The surface this nanobody covers on KdsC, the bacterial 3-deoxy-D-manno-octulosonate 8-phosphate phosphatase, is mostly helical, with a leucine-rich stretch near the C-terminus lying beside more polar, charged ground. All structures and outcomes here are computed predictions, untested by experiment.

Target sequence: MTKKLNFSDIEILVFDVDGVLTDGKIYLSENGVETKTFFAHDGAGMKLAKKSGLKVGMISARTSHAASLRAKELGVDFYIEGCKDKYKALKPLLEEFKIDVKNLFYMGDDIVDIELLKLAAISATVPNAPEYIKDCADFVTSKNGGCGAVREVCDIILKEKGLLLKFLNSL

Starting nanobody, numbered sequentially rather than by an antibody scheme: QVQLQESGGGLVQAGGSLRLSCKASGIISKNYLVTWYRQAPGKERELVALILPYDLTDTVDSVKGRFTISRDNVQNTVYLEMNNLKPEDTAVYYCNALNGERDENYWGQGTQVTVSS

The two are predicted to dock like this:
Amino acid sequence: MTKKLNFSDIEILVFDVDGVLTDGKIYLSENGVETKTFFAHDGAGMKLAKKSGLKVGMISARTSHAASLRAKELGVDFYIEGCKDKYKALKPLLEEFKIDVKNLFYMGDDIVDIELLKLAAISATVPNAPEYIKDCADFVTSKNGGCGAVREVCDIILKEKGLLLKFLNSL
Amino acid sequence: QVQLQESGGGLVQAGGSLRLSCKASGIISKNYLVTWYRQAPGKERELVALILPYDLTDTVDSVKGRFTISRDNVQNTVYLEMNNLKPEDTAVYYCNALNGERDENYWGQGTQVTVSS
Repeated sequence: MTKKLNFSDIEILVFDVDGVLTDGKIYLSENGVETKTFFAHDGAGMKLAKKSGLKVGMISARTSHAASLRAKELGVDFYIEGCKDKYKALKPLLEEFKIDVKNLFYMGDDIVDIELLKLAAISATVPNAPEYIKDCADFVTSKNGGCGAVREVCDIILKEKGLLLKFLNSL
Repeated sequence: QVQLQESGGGLVQAGGSLRLSCKASGIISKNYLVTWYRQAPGKERELVALILPYDLTDTVDSVKGRFTISRDNVQNTVYLEMNNLKPEDTAVYYCNALNGERDENYWGQGTQVTVSS
């Protein structure tokens, strides 16, 4: 990261699916079956963040059975799909958790993410995102979407908040 | 299944250095968080250092600047470089490998480090 960011107030991590948890490719068969590929390291990072006391959520403009299965497998605090306005969809959940955008980390990679990238206390995008998306985020990961970008973020946040050491000492 | 074996312990004079190794019998993917713990006689086990995927590391304050953790993915081994050793560093050192995705948690048998004054 090129500037020092303060993660101390982050309480909730919210990740876009396509292009962030995945490589952004959409695999369609001749029968119309959609397939997604997820990276195990990203999942391990999300689970560790949750075990360390953070809320973890997924959000997508698309509906996808594969993404829904992944959300259940990871045990995320919420999964929002099929939304055209991501902040409008997310806002009621933040209110339910009594969490403000000042406590929000957001990661996304496309136009639909711009509002949340700007509103979140800290935001990130991936190397393959367009420059105008990178301009909206606080930093760009070194790893690509679907290839460790989410793990990189989880590790940074957990280390900077001291939560990883605290969790490991409780083992 | 993963089995961990620590090595590199021994007797060393205060101010000396040792390098501990934690070698895995199975493949430790980048998905594993690897941690060194130590336990002195009559004391509870305490965390010393950790290495995350992509080699992000952290150490506890009592060893900061003296201990360094690193990984060699070719050798499937995690190292703990211990410099400027003090008598209070005397303990059995254990490595632990954790994979949160699969809830896998593996411990080694430990290696004794003794620092004489």

At the start, binder L33, L47, L50 and L52 cover the patch formed by target L164, L165 and L168. CDR2 also reaches target H41, R151 and K159, while E101 in CDR3 forms a salt bridge with target R70. Each mutant is made from, and compared with, the best design so far, called the incumbent.

## Mutant 1: P53→V

P53, in CDR2, rests against target R151. Valine is predicted to improve binding and is kept. It touches target H41 as well as R151, and binder Y54 now meets target G148. The branched side chain may fill this spot better, or losing proline may let the loop settle.

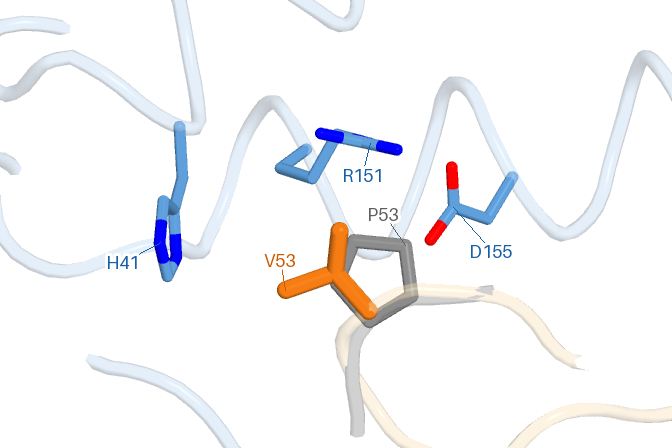
P53→V with target H41, R151 and D155, showing the old side chain in gray, the new in orange and target residues in blue. Only one of the repeated predictions is pictured each time, with dashes for its possible hydrogen bonds; the discussion ignores those that don't recur across predictions.

## Mutant 2: T59→I

T59, in CDR2, only grazes target L165. Predicted binding is essentially unchanged with isoleucine, so the incumbent stays. I59 makes no lasting target contact, which suggests that its extra hydrophobic surface goes unused.

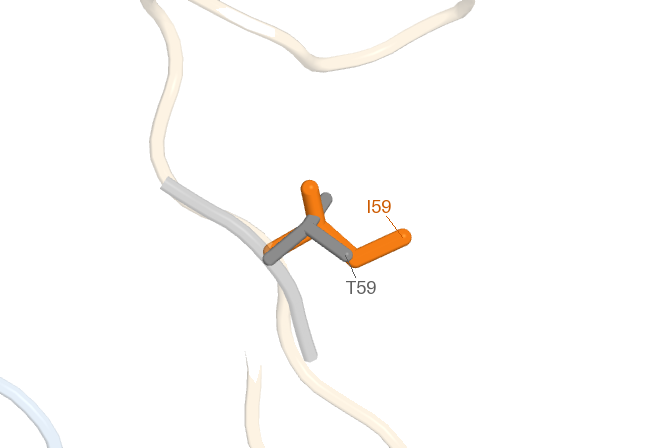
T59→I, with no target residue near enough to draw.

## Mutant 3: Y54→F + L56→M

In CDR2, Y54 hydrogen-bonds to target H41 and lies against H41, K143, G148, R151 and E152, while L56 touches target D155, I156 and K159. The predicted effect is positive, and both substitutions carry forward. F54 loses the hydrogen bond and the E152 contact, and M56 keeps leucine's partners. The hydroxyl appears dispensable, but neither substitution can be credited alone.

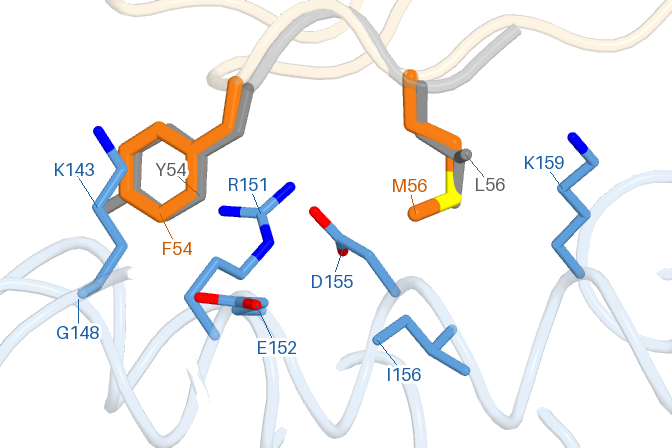
Y54→F + L56→M with target K143, G148, R151, E152, D155, I156 and K159.

## Mutant 4: D58→E

D58, in CDR2, sits against target K159 and L165. Glutamate is predicted to be tolerated, without gain, and aspartate stays. E58 has the same partners, so a slightly longer acid seems to fit equally well beside the lysine.

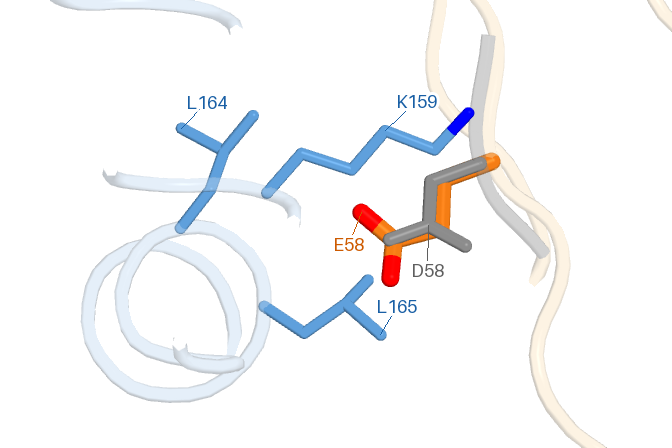
D58→E with target K159, L164 and L165.

## Mutant 5: D58→W

The same aspartate, next to target K159 and L165, becomes tryptophan. Predicted binding is sharply reduced. W58 keeps both partners and binder L98 gains target F167, but binder L47 loses a backbone hydrogen bond to target N169, and binder L50 leaves L165. The bulky ring probably shifts how this face sits.

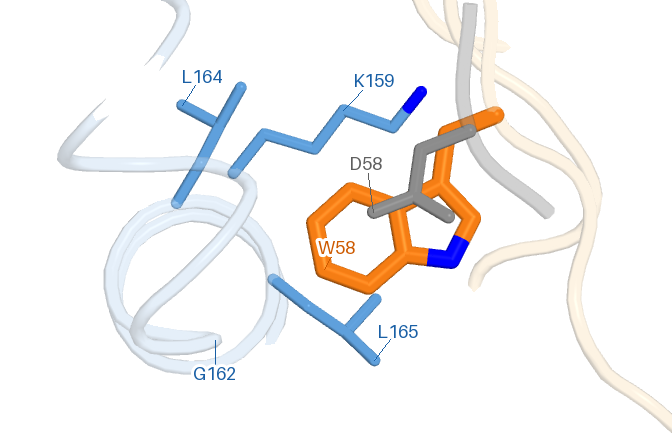
D58→W with target K159, G162, L164 and L165.

## Mutant 6: M56→Y

M56 lies across target D155, I156 and K159. Tyrosine here is predicted to destabilize the complex greatly. Y56 retains only D155, and binder D58 loses target L165. A rigid ring apparently cannot follow a surface that both leucine and methionine fit.

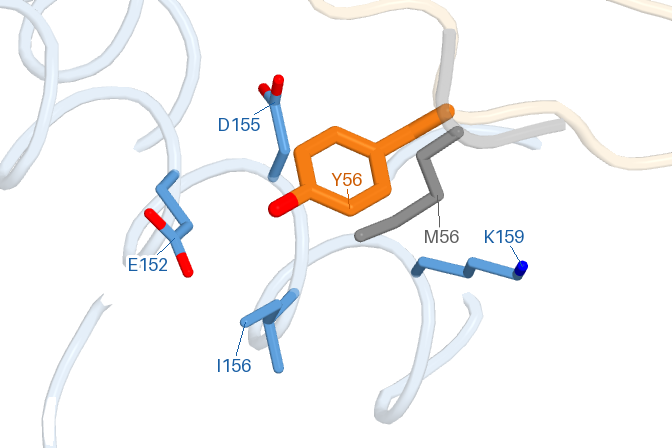
M56→Y with target E152, D155, I156 and K159.

## Mutant 7: N31→A + T57→S

N31, in CDR1, touches target H41, and the backbone of T57, in CDR2, hydrogen-bonds to target K159. The pair is predicted to impair binding. S57 keeps its bond, but A31 has no stable contact. Binder Y32 gains contacts with target A44 and R151, while binder R45 loses a hydrogen bond to target L171. Uncovering H41 is a plausible cause, though the substitutions are not separated.

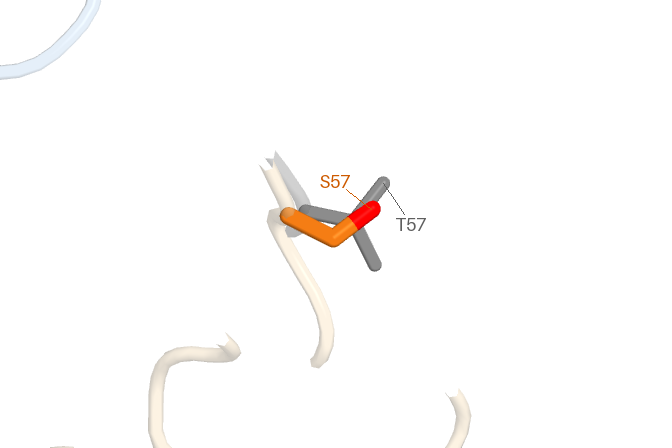
T57→S, with no target residue within drawing range.

## Mutant 8: F54→S + E101→Y

F54 contacts target H41, K143, G148 and R151. E101 touches target A40 and A44, hydrogen-bonds to the A44 backbone and pairs with R70, close to the like-charged E73. The predicted effect is strongly negative. No reliable binding arrangement emerges, so contacts cannot explain it, though removing a buried-looking ring contact and a salt bridge together may be too costly.

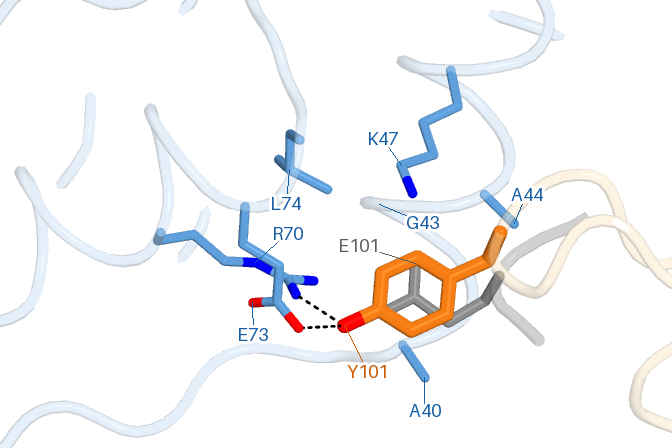
E101→Y with target A40, G43, A44, K47, R70, E73 and L74.

## Mutant 9: G100→A

G100, in CDR3, just brushes target A44 and K47. Alanine is predicted to be advantageous and joins the incumbent. It reaches target L48, although binder E101 loses its hydrogen bond to A44 and binder D103 its salt bridge with target K51. The added nonpolar contact, or a stiffer loop, may outweigh those losses.

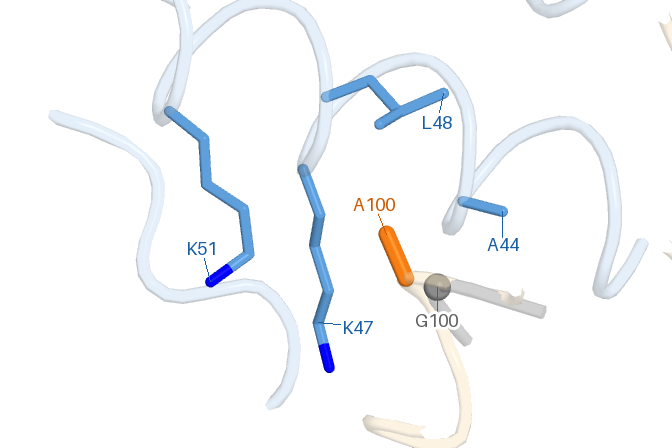
G100→A with target A44, K47, L48 and K51.

## Mutant 10: L52→H + A100→Y

L52, in CDR2, meets target D155 and L164, and A100 meets target L48. Together the substitutions are predicted to be severely damaging. The nanobody can no longer be placed with confidence. Polarity at 52 or crowding at 100 could be responsible.

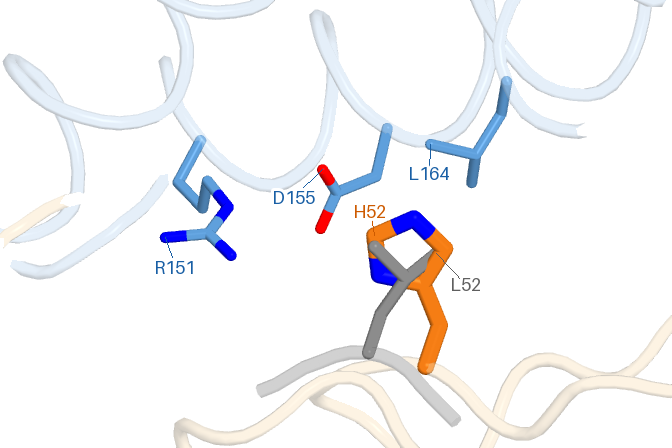
L52→H with target R151, D155 and L164.

## Mutant 11: L50→A

L50, in CDR2, presses against target L164, L165 and L168. Predicted binding is improved with alanine, making this the new incumbent. A50 only skims L168, while binder L98 gains target F167. Trimming the side chain may let the surfaces settle differently, but the contacts explain little, since the same gain accompanies D58→W.

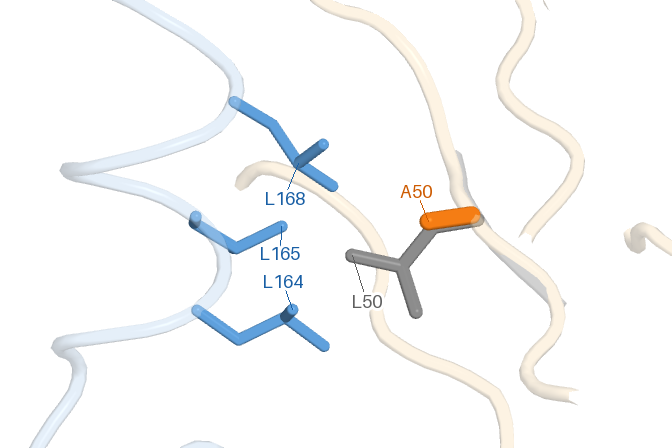
L50→A with target L164, L165 and L168.

## Mutant 12: D103→K

D103, in CDR3, has no persistent target contact in the incumbent. Lysine is predicted to impair binding severely. K103 finds no partner either, yet binder A100 and E101 lose target A44, which both touch in the incumbent, and E101 loses its backbone hydrogen bond to target K47. Repulsion from target K47 and K51 may displace the loop.

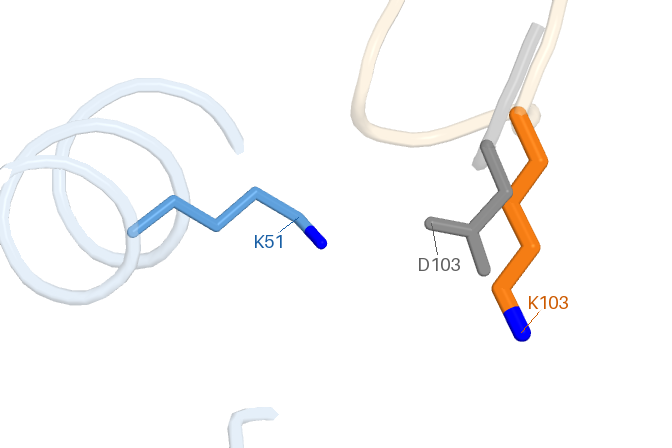
D103→K with target K51.

## Mutant 13: V53→A + T59→R

V53 sits against target H41 and R151, whereas T59 hardly reaches target L165. Predicted binding is greatly reduced. Both new residues make only glancing contact. Binder N31 loses a hydrogen bond to H41 and binder A100 leaves target A44, although binder K30 gains a backbone bond to H41 and binder D103 pairs with target K51 again. Lost valine packing is a likely cause, but the arginine may contribute.

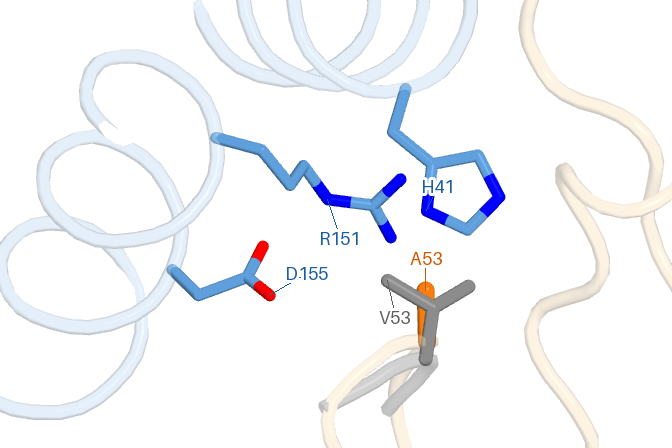
V53→A with target H41, R151 and D155.

## Mutant 14: F54→R

The F54 ring lies among target H41, K143, G148 and R151. Arginine is predicted to be highly damaging. R54 touches only target K143 and E152, placing its positive charge near the lysine's. Binder A100 again loses target A44 as binder D103 regains target K51. Repulsion and lost ring packing probably both count.

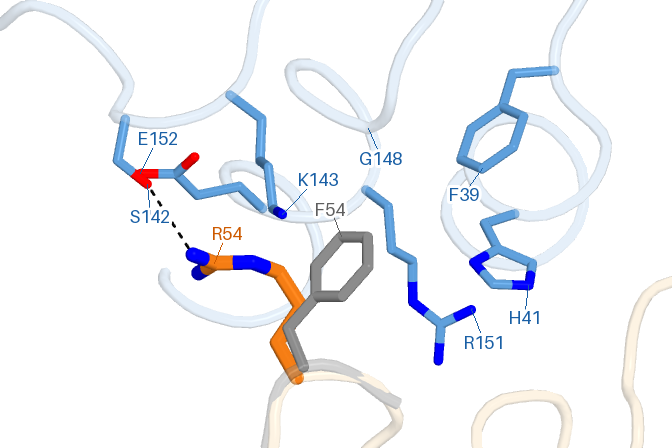
F54→R with target F39, H41, S142, K143, G148, R151 and E152.

## Mutant 15: L52→Y

L52 contacts target D155 and L164. With tyrosine, the predicted effect is negative. Y52 keeps those partners and binder L33 gains L164, but binder L98 loses target F167, hinting that the ring nudges the interface out of place.

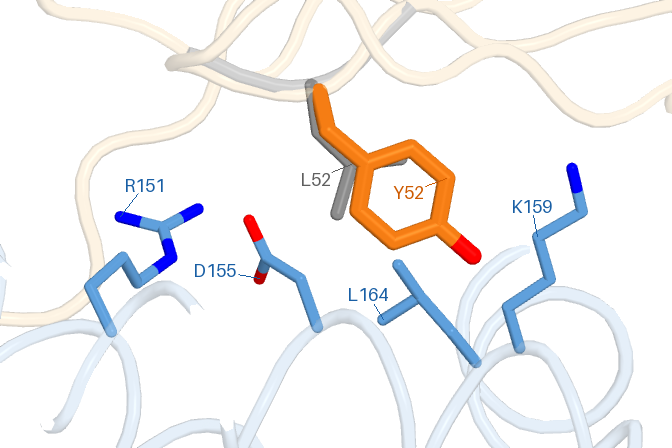
L52→Y with target R151, D155, K159 and L164.

## Mutant 16: L52→M

Methionine replaces the same leucine beside target D155 and L164. Predicted binding is about unchanged, and leucine stays. M52 keeps both contacts and adds target K159, so a flexible nonpolar chain of similar size seems to serve equally well.

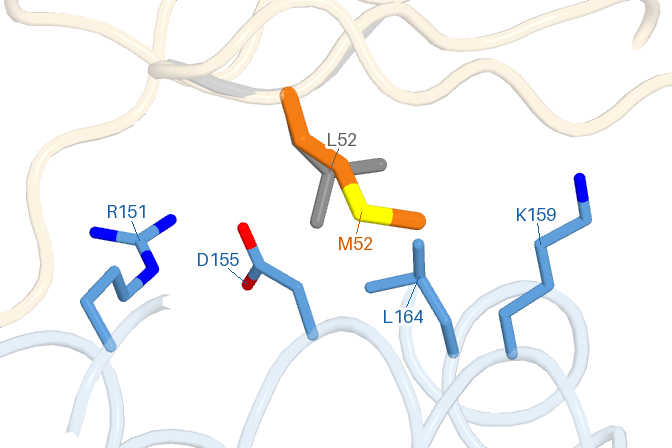
L52→M with target R151, D155, K159 and L164.

## Mutant 17: T35→E

T35, in CDR1, makes marginal contact with target L168. Glutamate is predicted to destabilize the complex markedly. E35 moves against L168, while binder Y37, L98 and A100 lose their packing against target L168, F167 and A44, respectively. A longer, charged side chain is probably hard to bury beside this leucine.

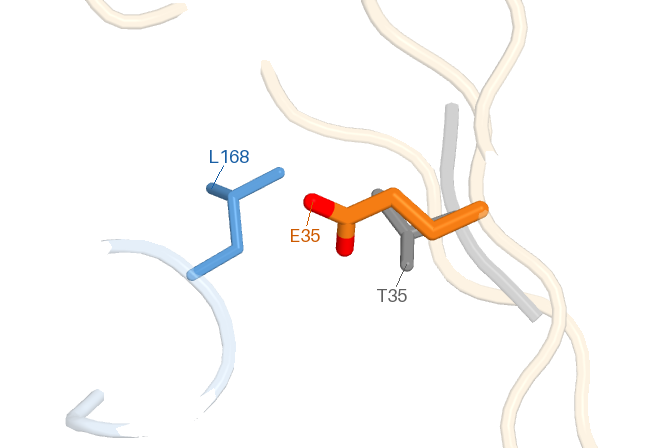
T35→E with target L168.

## What the predictions favor

The best design is mutant 11, carrying L50→A + P53→V + Y54→F + L56→M + G100→A. Its predicted binding is greatly improved over the start, and its interface is modelled with confidence.

Final sequence: QVQLQESGGGLVQAGGSLRLSCKASGIISKNYLVTWYRQAPGKERELVAAILVFDMTDTVDSVKGRFTISRDNVQNTVYLEMNNLKPEDTAVYYCNALNAERDENYWGQGTQVTVSS

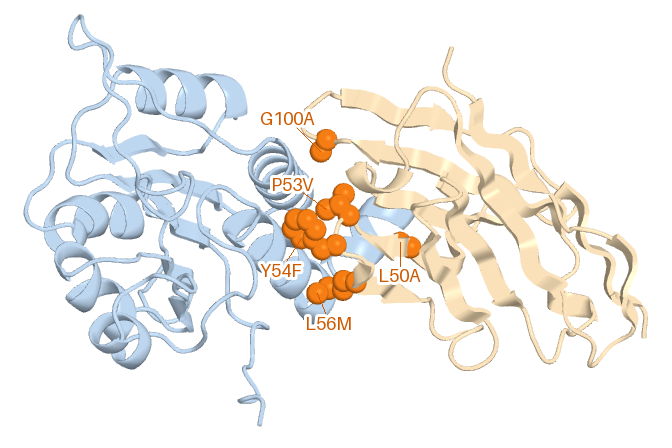
The final complex, with the target pale blue, the binder pale orange and side chains that differ from the start as orange spheres.

The predictions favor nonpolar CDR2 side chains fitted against the target, even where its residues are charged. That means leucine or methionine at 52, valine at 53 against target H41 and R151, phenylalanine at 54 beside target K143 and G148, and a flexible chain such as methionine at 56. Either acid suits 58, and N31 is worth retaining near target H41.

Binder L33, Y37 and L47 cover the target's C-terminal leucines, with alanine preferred over leucine at 50. In CDR3, the favored arrangement has L98 on target F167, alanine at 100, E101 paired with target R70, and aspartate retained at 103.

The changes to avoid are large aromatics at 52, 56 and 58, positive charge at 54 and 103, and glutamate at 35. This surface appears to reward side chains of the right size and charge over those that simply reach further.